The target was large ribosomal subunit protein uL23.

Target sequence: MDPYAVIMKPHVTEKSMNLIDQNNELAFVVMRKSTKKDVRRAFEELFAVKVERVNTQVTPRGQKIAYIKLAKEHSAEDIAVKLGVF

Starting antibody Fv, numbered sequentially along each chain: VH: QVQLVQSGAEVKKPGSSVKVSCKASGYSFGIFPIEWVRQAPGQGLEWMGIILPYNGETDYNQRFKGRVTITADESTSTAYMELSSLRSEDTAVYYCARPIFPGEGSDELWGQGTLVTVSS VL: DIVMTQTPLSLSVTPGQPASISCRSSQSIVYSRGSIFLHWYLQKPGQSPQLLIYEVSNRASGVPDRFSGSGSGTDFTLKISRVEAEDVGVYYCMQKFRRRSTFGQGTKLEIK

A model of the two together, with the target as the first chain:
């Protein structure tokens, strides 16, 4: 499974930006058919981090959003800055 | 073979515009920002701006006073930098770059540079 | 805009001796959770800039361990423990804060 096929793009909202700062957590649009385990594996491979937790939801528009909390030794802020979110 | 490849050197007259391309290969263009940096002969590095291909947002160095426009075409994995109302002091090598990501196959990438010469 | 000031602007070093380059920002570049995007580049004669140190203290791939970076807040330092002939070139610091970036003026390193 191609990690770039699973992890599609940052999901940037006021909520997701607060999660970066307050919970070491990022939000991404992910492949609709991906599982939480697929998302964890792809994200860890792409960004060389350890993921603590993945939660997903499907929006009314049909997009799957993954909320990805990083292990404490890794920084969601660092990734967000590199992606231009901040 | 992750790389950024830029268009070739150009010679321009004052008052005209130049558009430099930057084609990405070997990674997902849509996730990562592209930045533009220039260097005039004998001078230091000067940041010009950034584009986020995933949403099209840009930010620019205000020293260019709206003369710079950065765009991206996801279908061709290509970013563009257009500089208008060229002056002789715009003679420089123009670079595109992708920021560092320490993941597998990831490093900071620089294009080879594009020399733009502005002379009358 | 954040101004990055490098000192010295020129440095002449006997091979094997240490070198130190300072970079100071006009305001704090520290994010709320502590991230600092302060990078060091080397531009060797006739070449494109290459990344040496990222995020204050991390060596980029292939960079020898004689290069080290440190600092916090507004004051940052690049050190070369033992200068070699291949280290000749211009060194730049660069900051990234809130999508905007600024380079220092550059420090030219030469061999005595």
């Amino acid at each position: 499974m191609d990690p770039y096929a699973v992890i599609m793009k940052p999901h940037v909202t006021e909520k997701s930006m607060n999660l970066i700062d307050q919970n070491n957590e990022l939000a991404f649009v992910v492949m609709r058919k991906s599982t939480k385990k697929d998302v964890r594996r792809a994200f860890e491979e792409l960004f060389a981090v350890k993921v603590e937790r993945v939660n997903t939801q499907v929006t009314p528009r049909g997009q799957k959003i993954a909320y990805i909390k990083l292990a404490k030794e890794h920084s969601a802020e660092d990734i967000a800055v590199k992606l231009g979110v901040f | 073979q992750v790389q950024l490849v830029q268009s070739g050197a150009e010679v321009k007259k004052p008052g005209s515009s130049v558009k430099v391309s930057c084609k990405a290969s070997g990674y997902s263009f849509g996730i990562f920002p592209i930045e533009w940096v220039r260097q005039a002969p004998g001078q230091g590095l000067e940041w010009m701006g950034i584009i986020l291909p995933y949403n099209g947002e840009t930010d620019y160095n205000q020293r260019f006073k709206g003369r710079v426009t950065i765009t991206a075409d996801e279908s061709t994995s290509t970013a563009y930098m257009e500089l208008s109302s060229l002056r002789s002091e715009d003679t420089a090598v123009y670079y595109c770059a992708r920021p560092i990501f320490p993941g597998e196959g990831s490093d900071e990438l620089w294009g080879q540079g594009t020399l733009v010469t502005v002379s009358s | 805009d954040i101004v990055m000031t490098q000192t010295p602007l020129s440095l002449s070093v006997t091979p094997g001796q240490p070198a130190s380059i300072s970079c100071r920002s006009s305001q704090s570049i520290v994010y709320s959770r502590g991230s600092i995007f302060l990078h060091w580049y080397l531009q060797k004669p006739g070449q494109s800039p290459q990344l040496l140190i990222y995020e204050v203290s991390n060596r980029a791939s292939g960079v020898p361990d004689r290069f080290s970076g440190s600092g916090s807040g507004t004051d940052f330092t690049l050190k070369i423990s033992r200068v070699e002939a291949e280290d000749v070139g211009v060194y730049y610091c660069m900051q990234k804060f809130r999508r905007r970036s600024t380079f220092g003026q550059g420090t030219k390193l030469e061999i005595k």

All structures and changes in binding were computed, not measured.

## Design 1: heavy-chain Y54F

The heavy-chain Y54F variant's predicted binding paralleled that of the starting design, which remained the incumbent. In CDR-H2, the tyrosine had rested against target K9 and P10 and hydrogen-bonded to the L83 backbone. Phenylalanine gave up that bond but added target V12 and V85, so nonpolar contact may have offset the missing hydroxyl.

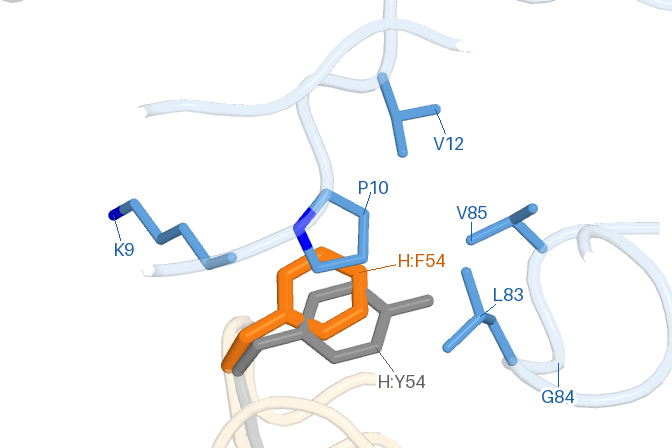
Heavy-chain Y54F, with the old side chain in gray, the new one in orange, and target K9, P10, V12, L83 and V85 in blue. The close-ups each come from a single predicted structure, whose polar contacts are dashed; the description keeps to bonds found in a majority of the models.

## Design 2: heavy-chain F101Y and E104R

With heavy-chain F101Y and E104R, affinity was estimated to be lower than the incumbent's. Either ring at CDR-H3 position 101 only grazed target K82. Arginine removed a like-charge pairing with target E45 and met A48, but heavy-chain I31 and F32 lost target Y4. Neither substitution could be blamed individually.

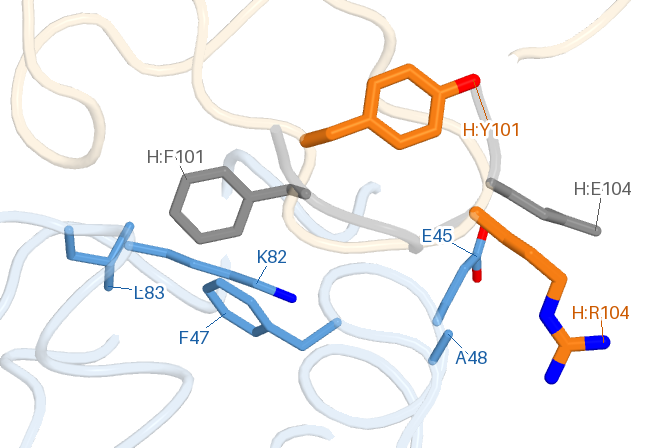
Heavy-chain F101Y and E104R with target E45, A48 and K82.

## Design 3: heavy-chain G30L

For heavy-chain G30L, the computed result was a slight gain in binding, and it became the incumbent. The CDR-H1 glycine had made no stable contact, whereas leucine lay against target K9. Heavy-chain I31 also gained target I7, and heavy-chain Y54 gained target V12. Lysine's long hydrocarbon stem plausibly suited a nonpolar neighbor.

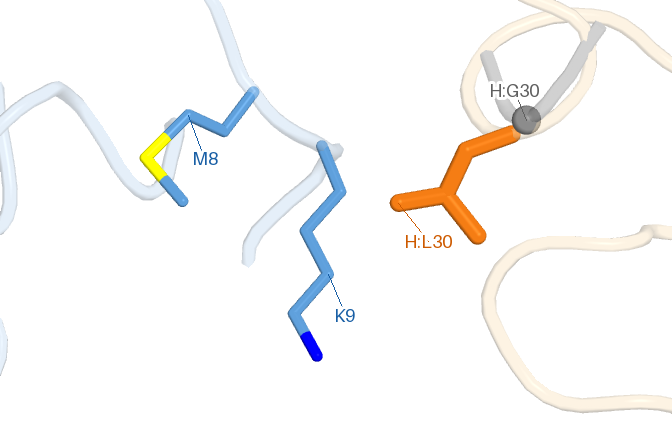
Heavy-chain G30L with target M8 and K9.

## Design 4: heavy-chain Y54F and E104F

Predicted binding was flat for heavy-chain Y54F with E104F, and neither was kept. F54 again added target V85. E104 had no lasting contact in the incumbent, while F104 met target Y4 and E45 and hydrogen-bonded to both through its backbone. Heavy-chain P33 and P102 lost target K82, possibly canceling those gains.

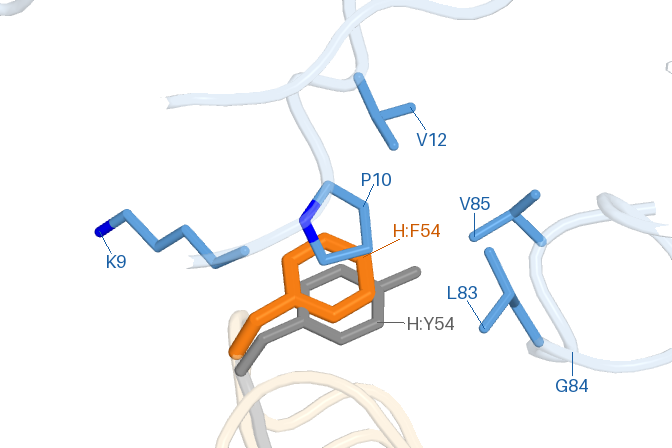
Heavy-chain Y54F with target K9, P10, V12 and V85.

## Design 5: light-chain Y31W and E55N

The light-chain Y31W and E55N variant underperformed the incumbent in modelled binding. In CDR-L1, tryptophan still touched target E77, V81 and F86 but lost tyrosine's hydrogen bond to the F86 backbone. In CDR-L2, neutral asparagine could not sustain glutamate's salt bridge to target K82. Either polar loss could have mattered.

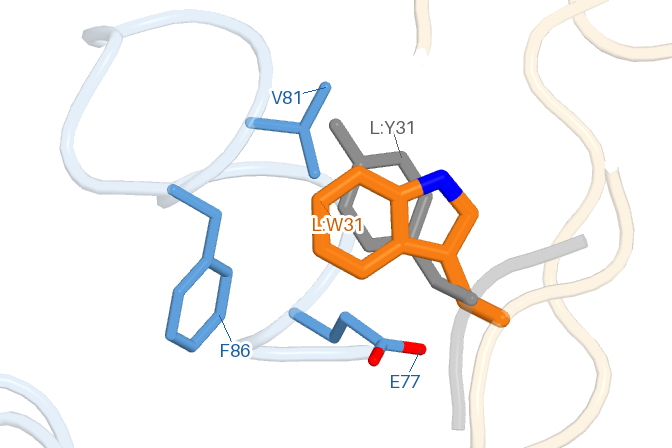
Light-chain Y31W with target E77, V81 and F86.

## Design 6: heavy-chain E104F

Affinity with heavy-chain E104F alone was estimated to be slightly lower than the incumbent's. Unlike the unengaged glutamate, the ring reached target A48, but heavy-chain I31 lost target I7 and M8, and heavy-chain F101 lost target F47. The ring's partners differed from those in design 4, suggesting that it had no well-defined pocket.

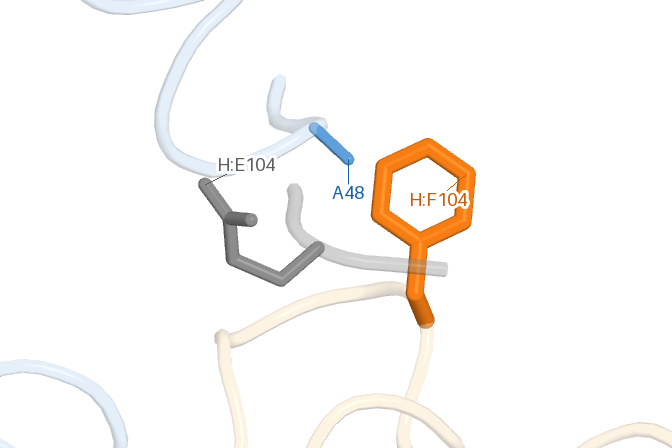
Heavy-chain E104F with target A48, the old binder superimposed on the new pose.

## Design 7: heavy-chain G103Y

Heavy-chain G103Y gave computed binding on a par with the incumbent and was not retained. The CDR-H3 glycine had skimmed target L46, F47 and A48, and tyrosine settled against E45 and A48. Meanwhile, heavy-chain F32 lost target L83 and heavy-chain P33 lost target K82, so the added bulk seemed to trade one contact for another.

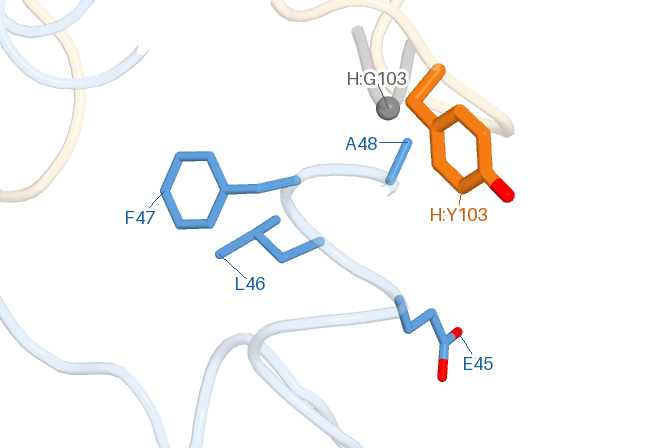
Heavy-chain G103Y with target E45, L46, F47 and A48.

## Design 8: heavy-chain F32S and I100E

The prediction for heavy-chain F32S with I100E was flat binding, leaving the incumbent in place. Serine gave up the CDR-H1 ring's packing against target F47 and L83. In CDR-H3, glutamate formed a salt bridge with target K82, which isoleucine had only brushed. The charge pair may have compensated for the missing ring.

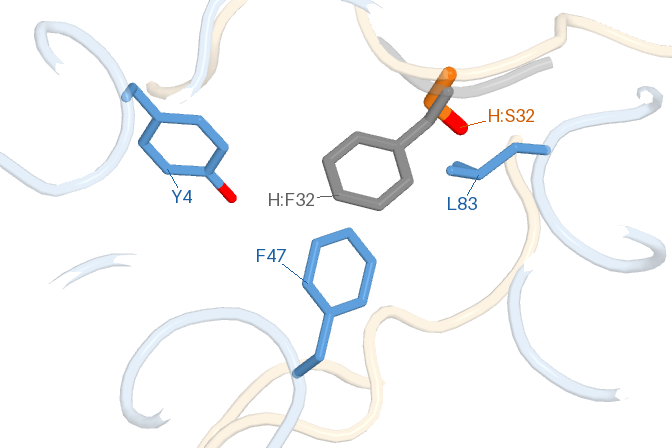
Heavy-chain F32S with target Y4, F47 and L83.

## Design 9: heavy-chain L30G, F32T and P102K

Combining heavy-chain L30G, F32T and P102K left predicted binding short of the incumbent's. Glycine lost target K9, and threonine kept only a faint touch on target L83 where phenylalanine had engaged both F47 and L83. K102 replaced proline's packing against target K82 with a hydrogen bond from its own backbone. Shrinking two CDR-H1 side chains was a plausible cost, though it was not isolated.

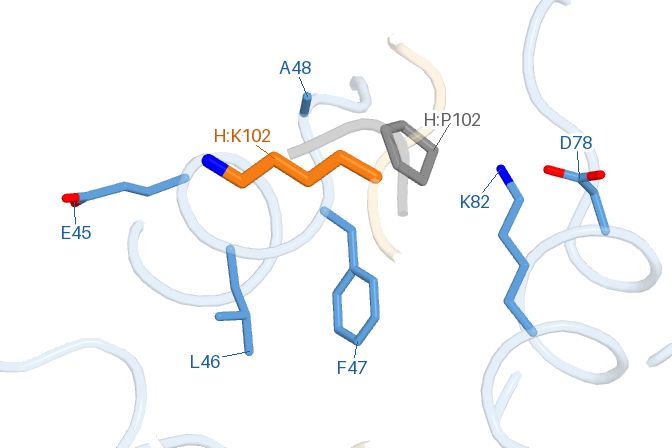
Heavy-chain P102K with target E45, L46, F47, A48, D78 and K82.

## Design 10: heavy-chain Y27F and light-chain R98L

With heavy-chain Y27F and light-chain R98L, estimated affinity was close to that of the incumbent, which stayed. In CDR-H1, F27 retained little of tyrosine's contact with target Y4. In CDR-L3, leucine engaged target F86 more fully than arginine had, but neighboring light-chain R99 lost its backbone hydrogen bond to that residue. These shifts appeared to balance.

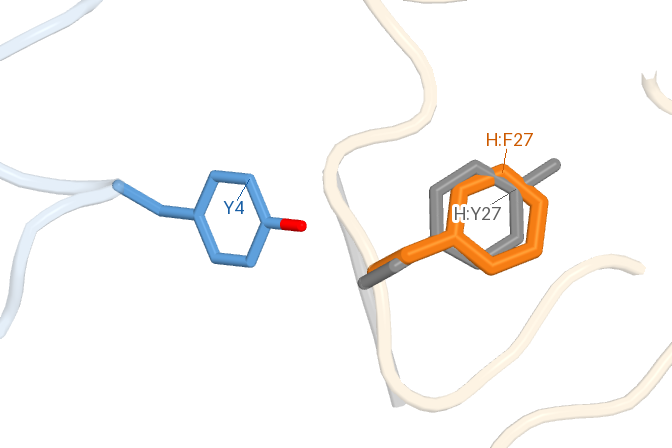
Heavy-chain Y27F with target Y4.

## Design 11: heavy-chain L30G, I31M and E108R

Binding was computed for heavy-chain L30G, I31M and E108R, and the result was parity, so the incumbent stood. Glycine gave up leucine's packing against target K9. Methionine kept isoleucine's contacts with target I7 and M8 while exchanging target Y4 for target F28. Position 108 in CDR-H3 had no stable partner before or after. Methionine's longer reach may have made up for the absent leucine.

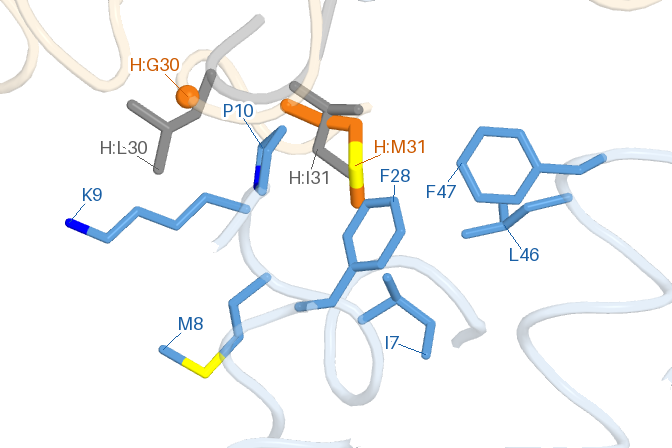
Heavy-chain L30G and I31M with target I7, M8, K9 and F28.

## Design 12: heavy-chain L30G and I100F

Predicted binding was down for heavy-chain L30G with I100F. Position 30 again lost target K9, and heavy-chain I31 lost target I7 and M8. F100, like isoleucine, scarcely reached target K82 and apparently offered little in return.

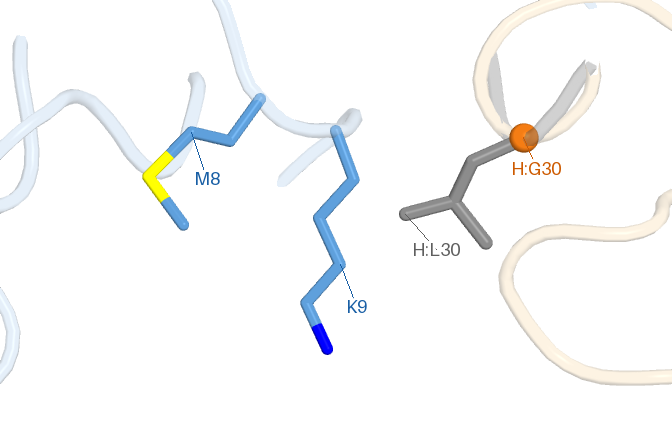
Heavy-chain L30G with target M8 and K9.

## Design 13: heavy-chain S28N and F32Y

The heavy-chain S28N and F32Y variant outperformed the incumbent in predicted binding and replaced it. In CDR-H1, asparagine preserved serine's contact with target Y4 and added hydrogen bonds to the I7 and M8 backbone. The ring at position 32 moved from target F47 and L83 to Y4, where it both packed and hydrogen-bonded. Heavy-chain E104 also bonded to target Y4. This polar network probably helped, but the substitutions were not tested separately.

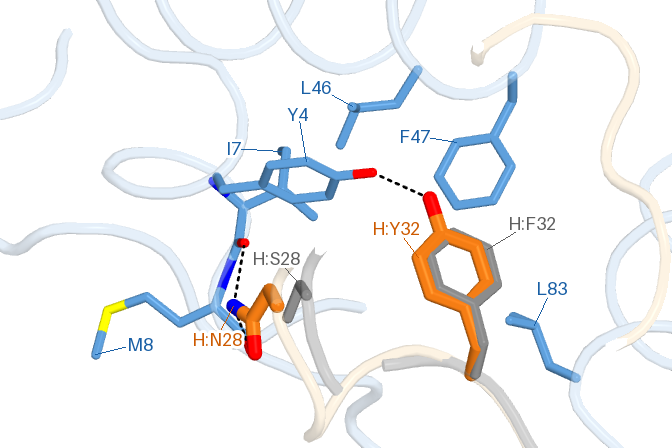
Heavy-chain S28N and F32Y with target Y4, I7, M8, F47 and L83.

## Design 14: heavy-chain Y54F and P102Q, light-chain K96L

With heavy-chain Y54F and P102Q plus light-chain K96L, affinity was estimated to be slightly higher than the incumbent's, and all three were carried forward. F54 added target V85 to K9, P10 and V12. Q102, like proline, made only glancing contacts, and L96 in CDR-L3 grazed target V81 where lysine had no regular partner. Heavy-chain Y32 and E104 lost their hydrogen bonds to target Y4. Since Y54F alone had been neutral, the contacts did not clearly explain the gain.

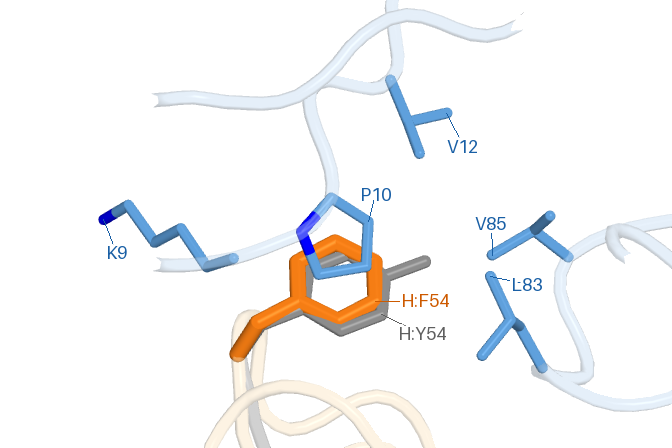
Heavy-chain Y54F with target K9, P10, V12, L83 and V85.

## Design 15: heavy-chain N28W and F54W, light-chain F37L

For heavy-chain N28W and F54W with light-chain F37L, the computed result was a large loss of binding relative to the incumbent. W28 still touched target Y4 but forfeited asparagine's hydrogen bonds to the Y4, I7 and M8 backbone. W54 lost target K9 and V85, and L37 in CDR-L1 lost target D78 while keeping V81 and K82. The tryptophans may have been too bulky, although no single substitution could be held responsible.

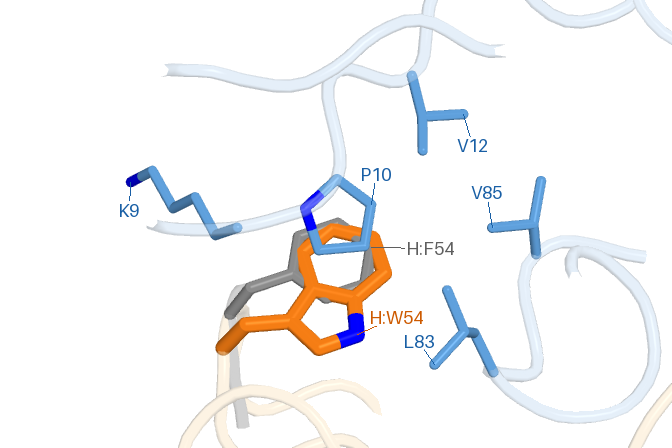
Heavy-chain F54W with target K9, P10, V12 and V85.

## Resulting design

Design 14 was the best overall, with predicted binding far better than at the start. It carried heavy-chain S28N, G30L, F32Y, Y54F and P102Q, and light-chain K96L.

Final sequence: VH: QVQLVQSGAEVKKPGSSVKVSCKASGYNFLIYPIEWVRQAPGQGLEWMGIILPFNGETDYNQRFKGRVTITADESTSTAYMELSSLRSEDTAVYYCARPIFQGEGSDELWGQGTLVTVSS VL: DIVMTQTPLSLSVTPGQPASISCRSSQSIVYSRGSIFLHWYLQKPGQSPQLLIYEVSNRASGVPDRFSGSGSGTDFTLKISRVEAEDVGVYYCMQLFRRRSTFGQGTKLEIK

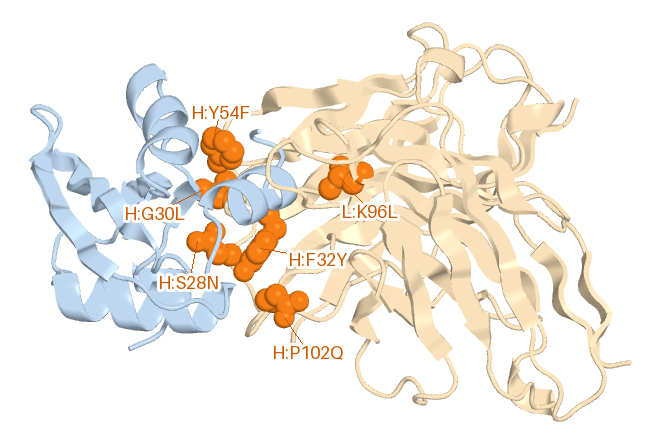
The whole final complex, with the target in pale blue, the binder in pale orange, and side chains that differ from the start as orange spheres.

## What the predictions favored

The predictions favored a CDR-H1 fitted closely to the target's N-terminal stretch. On the heavy chain, that meant a compact hydrogen-bonding side chain at 28 for the backbone of target Y4, I7 and M8, aromatic rings at 27 and 32 against target Y4, and a nonpolar residue at 31 against target I7. Heavy-chain L30, against target K9, was the only gain traced to a single substitution. At heavy-chain 54, either phenylalanine or tyrosine suited the patch around target K9 and P10.

Near the target's C-terminus, the favored design paired acidic light-chain E55 with target K82 and set the rings of light-chain Y31 and F37 against target V81. Heavy-chain F101 covered target F47, K82 and L83. Light-chain S35 and R99 hydrogen-bonded to target D78 and the G84 backbone, respectively.

Extra aromatic bulk at heavy-chain 100, 103 or 104 brought no predicted gain. On evidence from combined substitutions only, the predictions also argued against tryptophan at heavy-chain 28 or 54 or light-chain 31, and against removing the ring of light-chain F37 or the charge of light-chain E55.